# Nanobody design review: a MinD/ParA family target

The target is a MinD/ParA family protein from the TACK group of archaea.

Target sequence: MMVVSIAIHSYRGGTGKSTTTANLSVLLAALGRRVATIDLDITSPGLHVIYSVSPQLLKNALNDYIYGKVNLKDVVLDLTNHLRLPRGKLYFLGSSMKPEDIVKVMREGYHEGFFKHIALALDQEFGVDYVIFDTHPGLNEDTLLAVMSSDLSILLMRMDKQDITGTYVTMQVMKKFGKVCYVILNMVPPNLANAPELANEVSKIINAPVIGVLPFYDEVLSHRSKGVFCLHHPQHPYSTKMLKIAKHIMSLTASRGSTQQATQVA

Starting nanobody: EVQLLESGGGEVQPGGSLRLSCAASGFTFSDYWMHWYRQAPGKQREWVSTIETSGSTYYAESVKGRFTISRDNAKNTLYLQMSSLRAEDTAVYYCARIPLFRNAESVWGQGTLVTVKP

The predicted pose of the binder on its target:
């Protein structure tokens, strides 16, 4: 039984990374998967806000586990009932917001083995099918480590020259490490989003496969603090497109199997 | 000096059992996660099992249910109880202290050979 790790990354902030991570995680769970999300955006954590999780419910931070102070179960929050999910499981792990912990991570960085270990631990202790890292944005070794260590890597970009250039540079860096990354175009202006050839044209420019195009929607942006949009508006075009992305991810990772198929054999 | 010394390897028949030991010195053993790795002839070194400072244990799928990692912090010793051994378990087994932060060094033992006769 192999868990699949997914890194959700971006060249810069403001690309909707946390919103995409939260909605994707919920849709994978709704499709019967057992999902864990890990907020690694240590200077601007946003997942707990979107999940409507107060800081007081986070008894311990991921950092406390890494330091050996607590067990994995003490840093995992089960959001399944909190979000009223009809199927699957959703678990959440948040990073410490204490200044001394943020500084320690920035100076020391995570060892490559950490990301593989946490995915395995979540699989073995919680039966997780997918571990999703919501990364800190940027292009340097410390911020790309989760991307390099993950089974599947997805970069979000917007349709401006800064992101096109930054995503291209990021792809060239990843190719030197033998890593293939997929792209989601997010917050795409309406006049561009309806062009059927857009994904293919961008794919050629950045030299990477585009697996989704998400138009800009005011109501998705404004919903961020009110919960996970796809749960509240399952028929909205954003939710329909995100569901297609979730199913595509499941198709790309189908060779690893799923916990649901293995549960009868024990 | 930080040192890890494995012992307990040998030859065994398929379906047999062995217990590997790793004596640790030169550091506060109880403060570190500890690991077993193995390397079969002509193959890359592969992860086998991990035990955390909490006592929580994790296993590669190929050994789950057959191998048990444990530690005795009073004796500074890591163990691997292997049972239901198969020919594909033949390898040199290494004890390791591997950090979760990039700036700390990994420490490896010299290895102990386990041979499962055909």
């Amino acid at each position: 039984m192999m868990v699949v790790s997914i890194a959700i990354h971006s060249y810069r902030g403001g690309t909707g990374k946390s919103t995409t991570t939260a909605n994707l995680s919920v849709l994978l769970a709704a499709l019967g998967r057992r999902v864990a999300t890990i907020d690694l955006d240590i200077t601007s954590p946003g997942l707990h806000v979107i999940y409507s999780v107060s800081p007081q419910l986070l008894k311990n931070a991921l950092n406390d586990y890494i330091y050996g102070k607590v067990n994995l179960k003490d840093v995992v929050l089960d959001l399944t009932n909190h979000l009223r999910l009809p199927r699957g499981k959703l678990y959440f792990l948040g990073s410490s917001m204490k200044p001394e912990d943020i500084v320690k991570v920035m100076r020391e960085g995570y060892h490559e083995g950490f990301f593989k270990h946490i995915a395995l631990a979540l699989d073995q202790e919680f039966g997780v099918d997918y571990v999703i890292f919501d990364t800190h944005p940027g292009l340097n070794e410390d911020t790309l480590l989760a991307v390099m260590s993950s089974d599947l890597s997805i970069l979000l970009m917007r349709m401006d020259k800064q992101d096109i250039t930054g995503t291209y540079v990021t792809m060239q860096v990843m190719k030197k490490f033998g890593k293939v990354c997929y792209v989601i175009l997010n917050m795409v202006p309406p006049n561009l989003a309806n062009a059927p050839e857009l994904a293919n044209e961008v794919s050629k420019i950045i030299n990477a496969p585009v697996i989704g195009v998400l138009p800009f929607y005011d109501e998705v942006l404004s919903h961020r603090s009110k919960g996970v949009f796809c749960l509240h508006h399952p028929q909205h075009p954003y939710s329909t497109k995100m569901l297609k992305i979730a199913k595509h991810i499941m198709s790309l990772t189908a060779s690893r199997g799923s916990t649901q198929q293995a549960t009868q054999v024990a | 000096e930080v040192q890890l010394l494995e012992s307990g390897g040998g030859e065994v028949q398929p379906g047999g059992s062995l217990r590997l030991s790793c004596a640790a010195s030169g550091f506060t053993f109880s403060d570190y996660w500890m690991h077993w790795y193995r390397q079969a002839p002509g193959k890359q070194r592969e992860w086998v099992s991990t035990i955390e400072t909490s006592g929580s244990t994790y296993y590669a799928e190929s050994v789950k249910g057959r191998f048990t990692i444990s530690r005795d912090n009073a004796k500074n010793t890591l163990y691997l109880q292997m049972s239901s051994l198969r020919a594909e378990d033949t390898a040199v087994y290494y004890c390791a202290r591997i950090p979760l932060f990039r700036n700390a060094e990994s420490v490896w033992g010299q290895g102990t050979l386990v041979t499962v006769k055909p």

The site is largely helical. Target Y65, I66, Y67, F114 and H117 offer aromatic and nonpolar surface, the G109–H111 loop offers backbone hydrogen bonds, and E108, E125 and D142 supply negative charge.

Both the structures and the outcomes here are model predictions, plausible but unverified by experiment. Numbering is sequential along each chain, and mutated positions always belong to the binder.

## 1. Positions 58, 99 and 101

The starting design receives Y to N at position 58, P to L at 99 and F to L at 101. Y58 lies along target H117, A121, Q124 and E125, P99 grazes target H111, and F101 rests against target I66, Y67, K104 and E108.

Predicted binding is greatly diminished, and no reliable pose emerges. Losing two aromatic rings is a plausible cause.

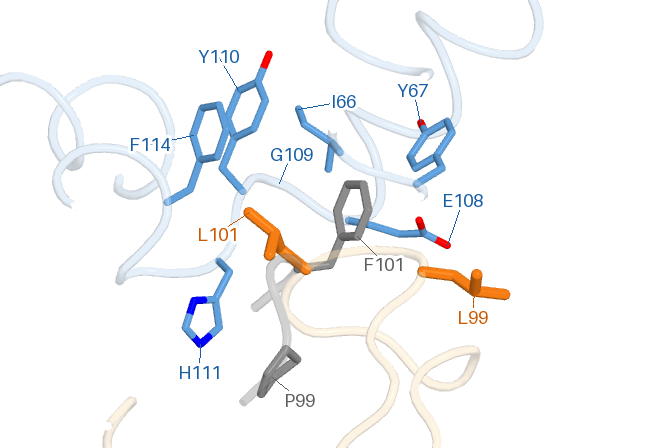
Binder F101L and P99L near target I66, Y67 and H111, with old side chains gray, new ones orange and target residues blue. Throughout, dashed lines are the polar contacts of just the one model drawn; the discussion ignores those that don't recur across predictions.

## 2. Positions 33 and 100

This mutant has W to M at position 33 and L to W at 100. W33 contacts target Y65 and H117, while L100 touches target I66 and bonds backbone to backbone with target H111.

It is predicted to bind about as tightly as the current lead, which stays. W100 adds packing against target H111, G113, F114 and H117, but binder M33 and E52 lose their contacts with target H117. Gains and losses may cancel.

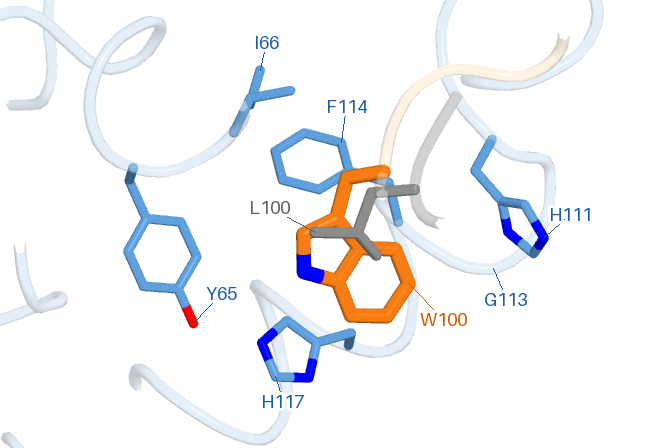
Binder L100W beside target I66, H111, F114 and H117.

## 3. Positions 52 and 57

The mutations are E to Y at position 52 and T to S at 57. E52 hydrogen-bonds to target Y65 and H117, whereas T57 only brushes target Q124.

Computed binding is far weaker, with no dependable placement. A bulky ring probably cannot reproduce the carboxylate's bonds.

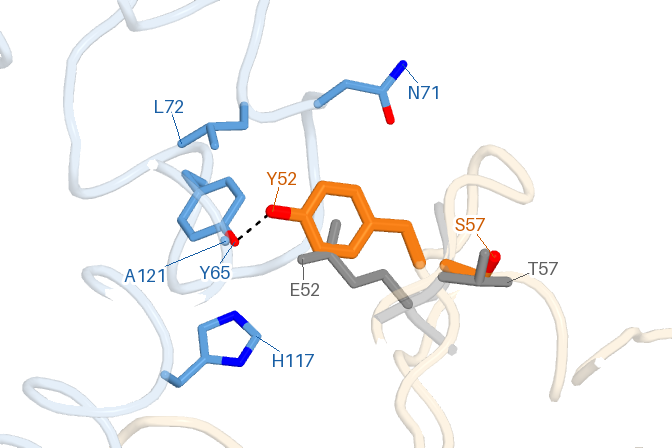
Binder E52Y and T57S near target Y65, N71 and H117.

## 4. Positions 54 and 103

S to D at position 54 accompanies N to G at 103. S54 hydrogen-bonds to target N71, and N103 to the backbone of target R107.

Predicted binding drops sharply, and the new contacts are uncertain. Added charge in CDR2 or a looser CDR3 could be responsible.

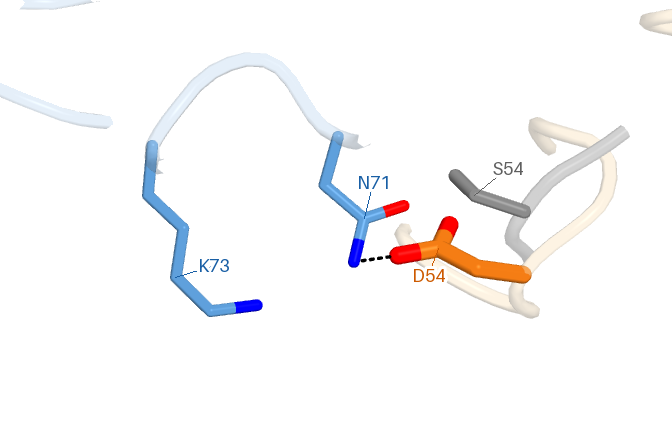
Binder S54D beside target N71 and K73.

## 5. Positions 52 and 101

E to Y at position 52 now comes with F to W at 101. The glutamate bonds to target Y65 and H117, and the phenylalanine covers target I66 and Y67.

This mutant is expected to bind far less tightly than the current lead. Its pose is unresolved, and since Y52 also appears in mutant 3, W101 cannot be singled out.

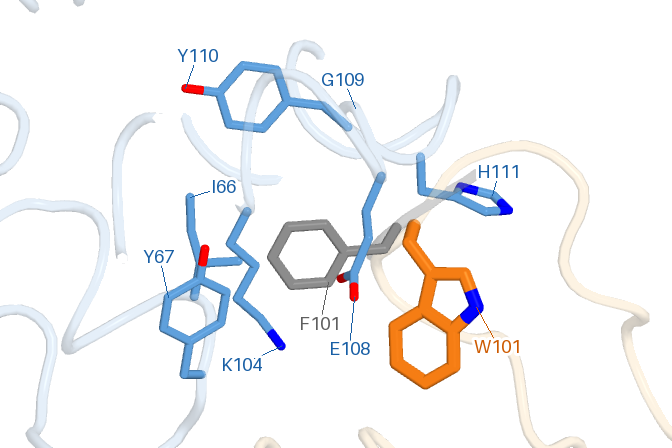
Binder F101W near target I66, Y67, K104 and E108.

## 6. Positions 52 and 54

E to K at position 52 and S to D at 54 replace the hydrogen-bond partners of target Y65, H117 and N71.

The computed result is much weaker binding and no settled pose. Lysine cannot accept hydrogen bonds as glutamate does, though D54 may also contribute.

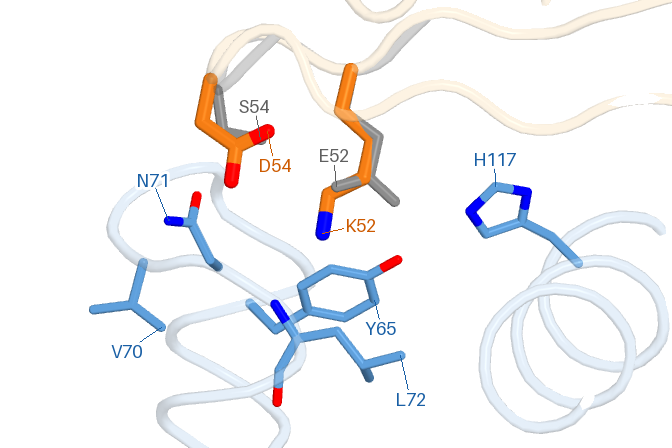
Binder E52K and S54D, laid onto the current lead's pose, near target Y65, N71 and H117.

## 7. Positions 56, 59 and 98

This mutant combines S to D at position 56, Y to N at 59 and I to R at 98. S56 skims target N71 and E125, the Y59 backbone bonds to target Q124, and I98 lightly touches target H111.

Modelled binding is severely diminished. Without a trustworthy pose, repulsion between binder D56 and target E125 is only one possibility.

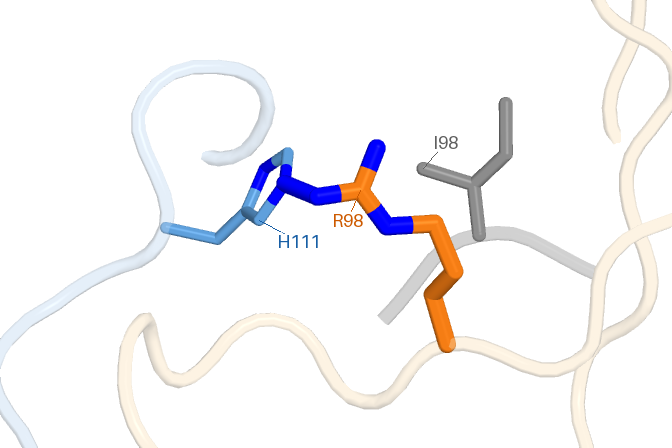
Binder I98R beside target H111.

## 8. Positions 52, 56 and 59

E to D at position 52, S to D at 56 and Y to F at 59 alter the CDR2 face that bonds to target Y65, H117 and Q124.

Binding is predicted to be far weaker than the current lead's, and placement is uncertain. D52 may be too short to reach its partners, while D56 again adds acid near target E125.

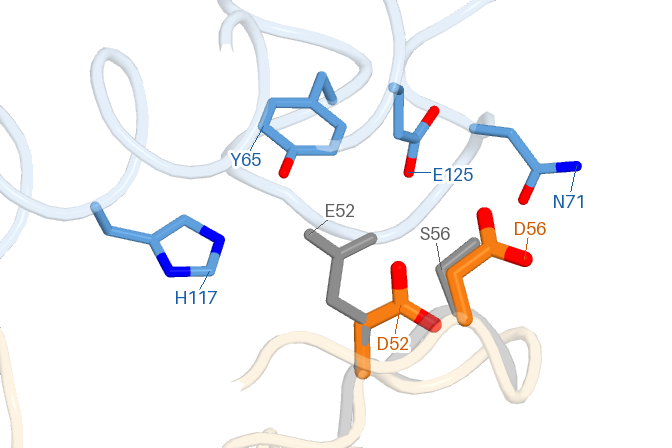
Binder E52D and S56D, laid onto the current lead's pose, near target Y65, H117 and E125.

## 9. Positions 54 and 102

S to D at position 54 is paired with R to H at 102. S54 bonds to target N71, while R102 pairs its backbone with target G109 and forms a salt bridge with target D142.

Computed binding is much weaker, with no clear pose. Shorter, mostly neutral histidine probably forfeits the salt bridge, although every mutant carrying D54 fares poorly.

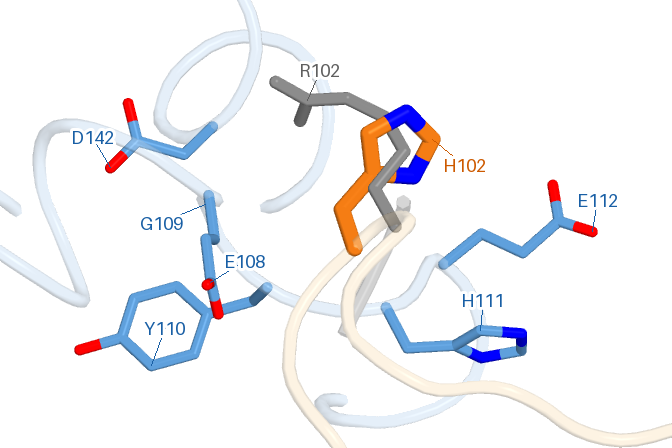
Binder R102H near target E108, G109 and D142.

## 10. Positions 33 and 59

The mutations are W to S at position 33 and Y to T at 59. W33 leans on target Y65 and H117, and the Y59 backbone bonds to target Q124.

Predicted binding falls steeply. No reliable contacts are available to explain why.

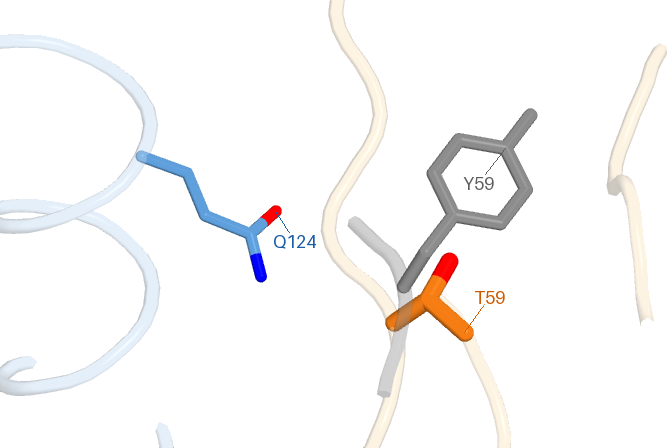
Binder Y59T beside target Q124.

## 11. Positions 100 and 106

L to F at position 100 comes with S to D at 106. L100 meets target I66 and H111, while S106 has no steady partner.

This mutant is predicted to bind more tightly, and it becomes the current lead. F100 keeps the backbone bond and spreads across target I66, H111, G113, F114 and H117. D106 hydrogen-bonds to target H111, against which binder I98 now also packs. Either the added packing or the new polar bond could explain the gain.

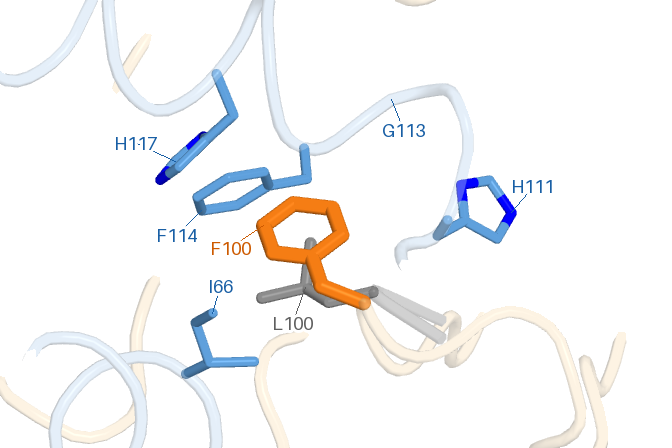
Binder L100F among target I66, H111, F114 and H117.

## 12. Positions 54 and 58

The current lead receives S to G at position 54 and Y to R at 58. S54 now only grazes target N71. Y58 lies along target H117, L120, A121 and Q124 and hydrogen-bonds to target E125.

Computed binding is tighter, and both mutations carry forward. R58 forms a salt bridge with target E125, while G54 stays at the margin. Charge pairing may help, or glycine may ease the CDR2 turn.

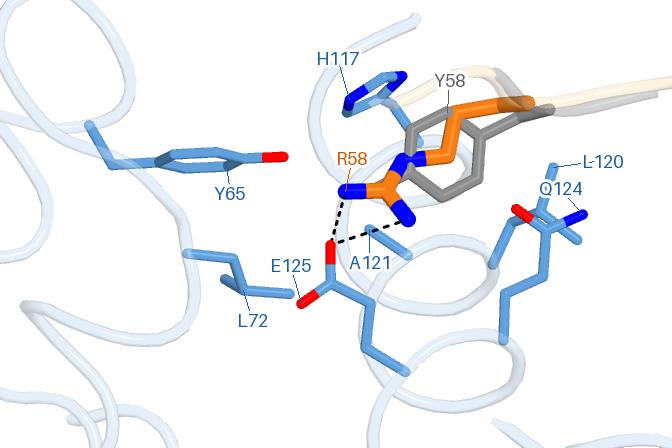
Binder Y58R beside target A121, Q124 and E125.

## 13. Positions 33 and 100

This mutant has W to I at position 33 and F to Y at 100. W33 contacts target Y65 and H117, and F100 sits among target I66, H111, F114 and H117.

Predicted binding is greatly diminished, without a credible pose. Burying a hydroxyl may be costly, or branched isoleucine may fit poorly.

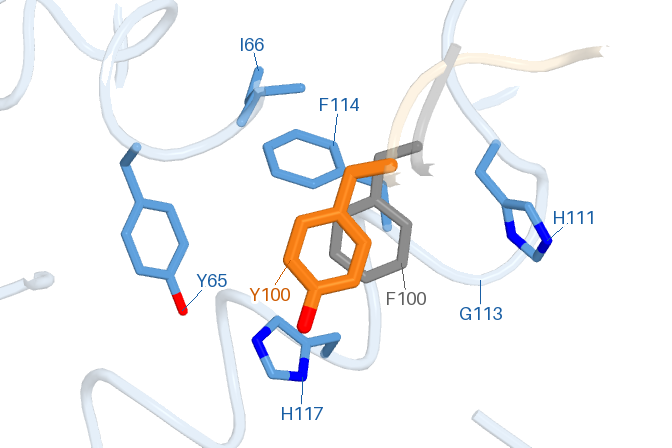
Binder F100Y near target I66, F114 and H117.

## 14. Positions 33 and 100

W to N at position 33 and F to W at 100 replace the same two rings, both touching target H117.

The mutant is expected to bind far less tightly than the current lead. N33 engages target G68 and V70, and W100 adds a backbone bond to target I66. Binder E52 loses its packing against target Y65 and its bond to target H117. That bond also disappears in mutant 2, suggesting that W100 displaces useful contacts.

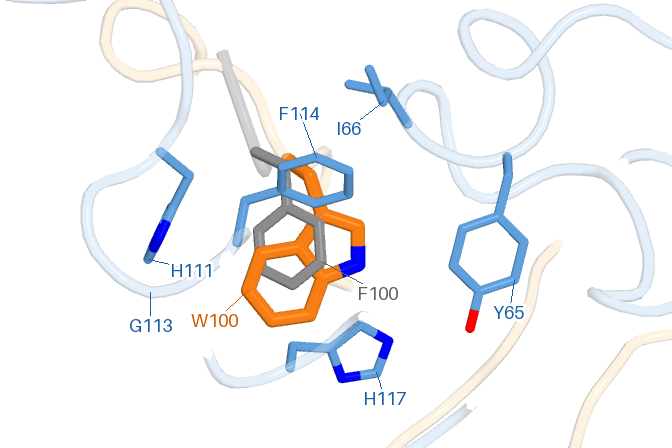
Binder F100W near target Y65, I66, F114 and H117.

## 15. Positions 33, 58 and 100

W to N at position 33 joins R to Y at 58 and F to L at 100. W33 and F100 both touch target H117, and R58 pairs with target E125.

Computed binding is tighter, making this the current lead. N33 scarcely reaches target H117, Y58 hydrogen-bonds to target E125, and L100 contacts target I66, F114 and H117. Binder E52 now packs against target H117, despite lying near like-charged target E125. Smaller residues at 33 and 100 may let CDR2 settle. N33 is evidently tolerated here, which further implicates W100 in mutant 14.

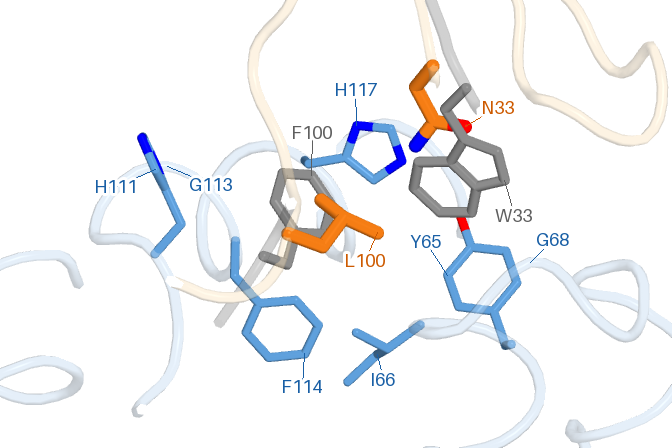
Binder F100L and W33N near target Y65, I66, F114 and H117.

## What the predictions favor

Mutant 15 ranks highest, with a confidently modelled interface and far better predicted binding than the start. It differs by W to N at position 33, S to G at 54 and S to D at 106, none tested alone.

Final sequence: EVQLLESGGGEVQPGGSLRLSCAASGFTFSDYNMHWYRQAPGKQREWVSTIETGGSTYYAESVKGRFTISRDNAKNTLYLQMSSLRAEDTAVYYCARIPLFRNAEDVWGQGTLVTVKP

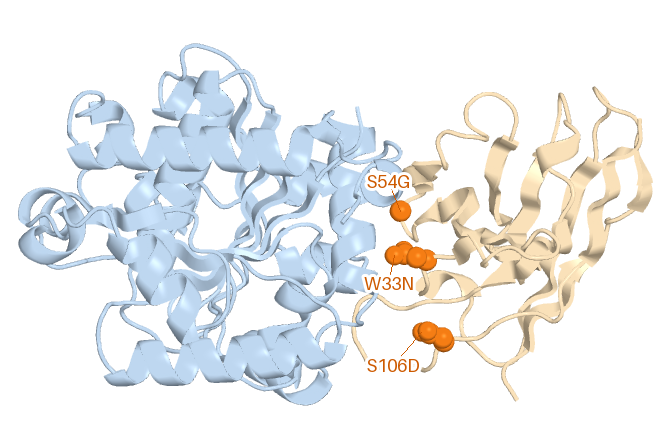
The final complex, with the target pale blue, the binder pale orange and side chains that differ from the start as orange spheres.

In binder CDR3, the predictions favor leucine or phenylalanine at 100 against target I66 and F114, an aromatic ring at 101 against target Y67, arginine at 102 for target D142, and a hydrogen-bonding aspartate at 106 for target H111.

In CDR2, they favor glutamate at 52 for target Y65 and H117, a small neutral residue at 54, and tyrosine or arginine at 58 for target E125. Binder W47 covers target L120, while position 33 need not be large.

Replacing binder E52, adding aspartate at 54 or 56, and placing tyrosine or tryptophan at 100 look best avoided, although each warning rests on combined mutations.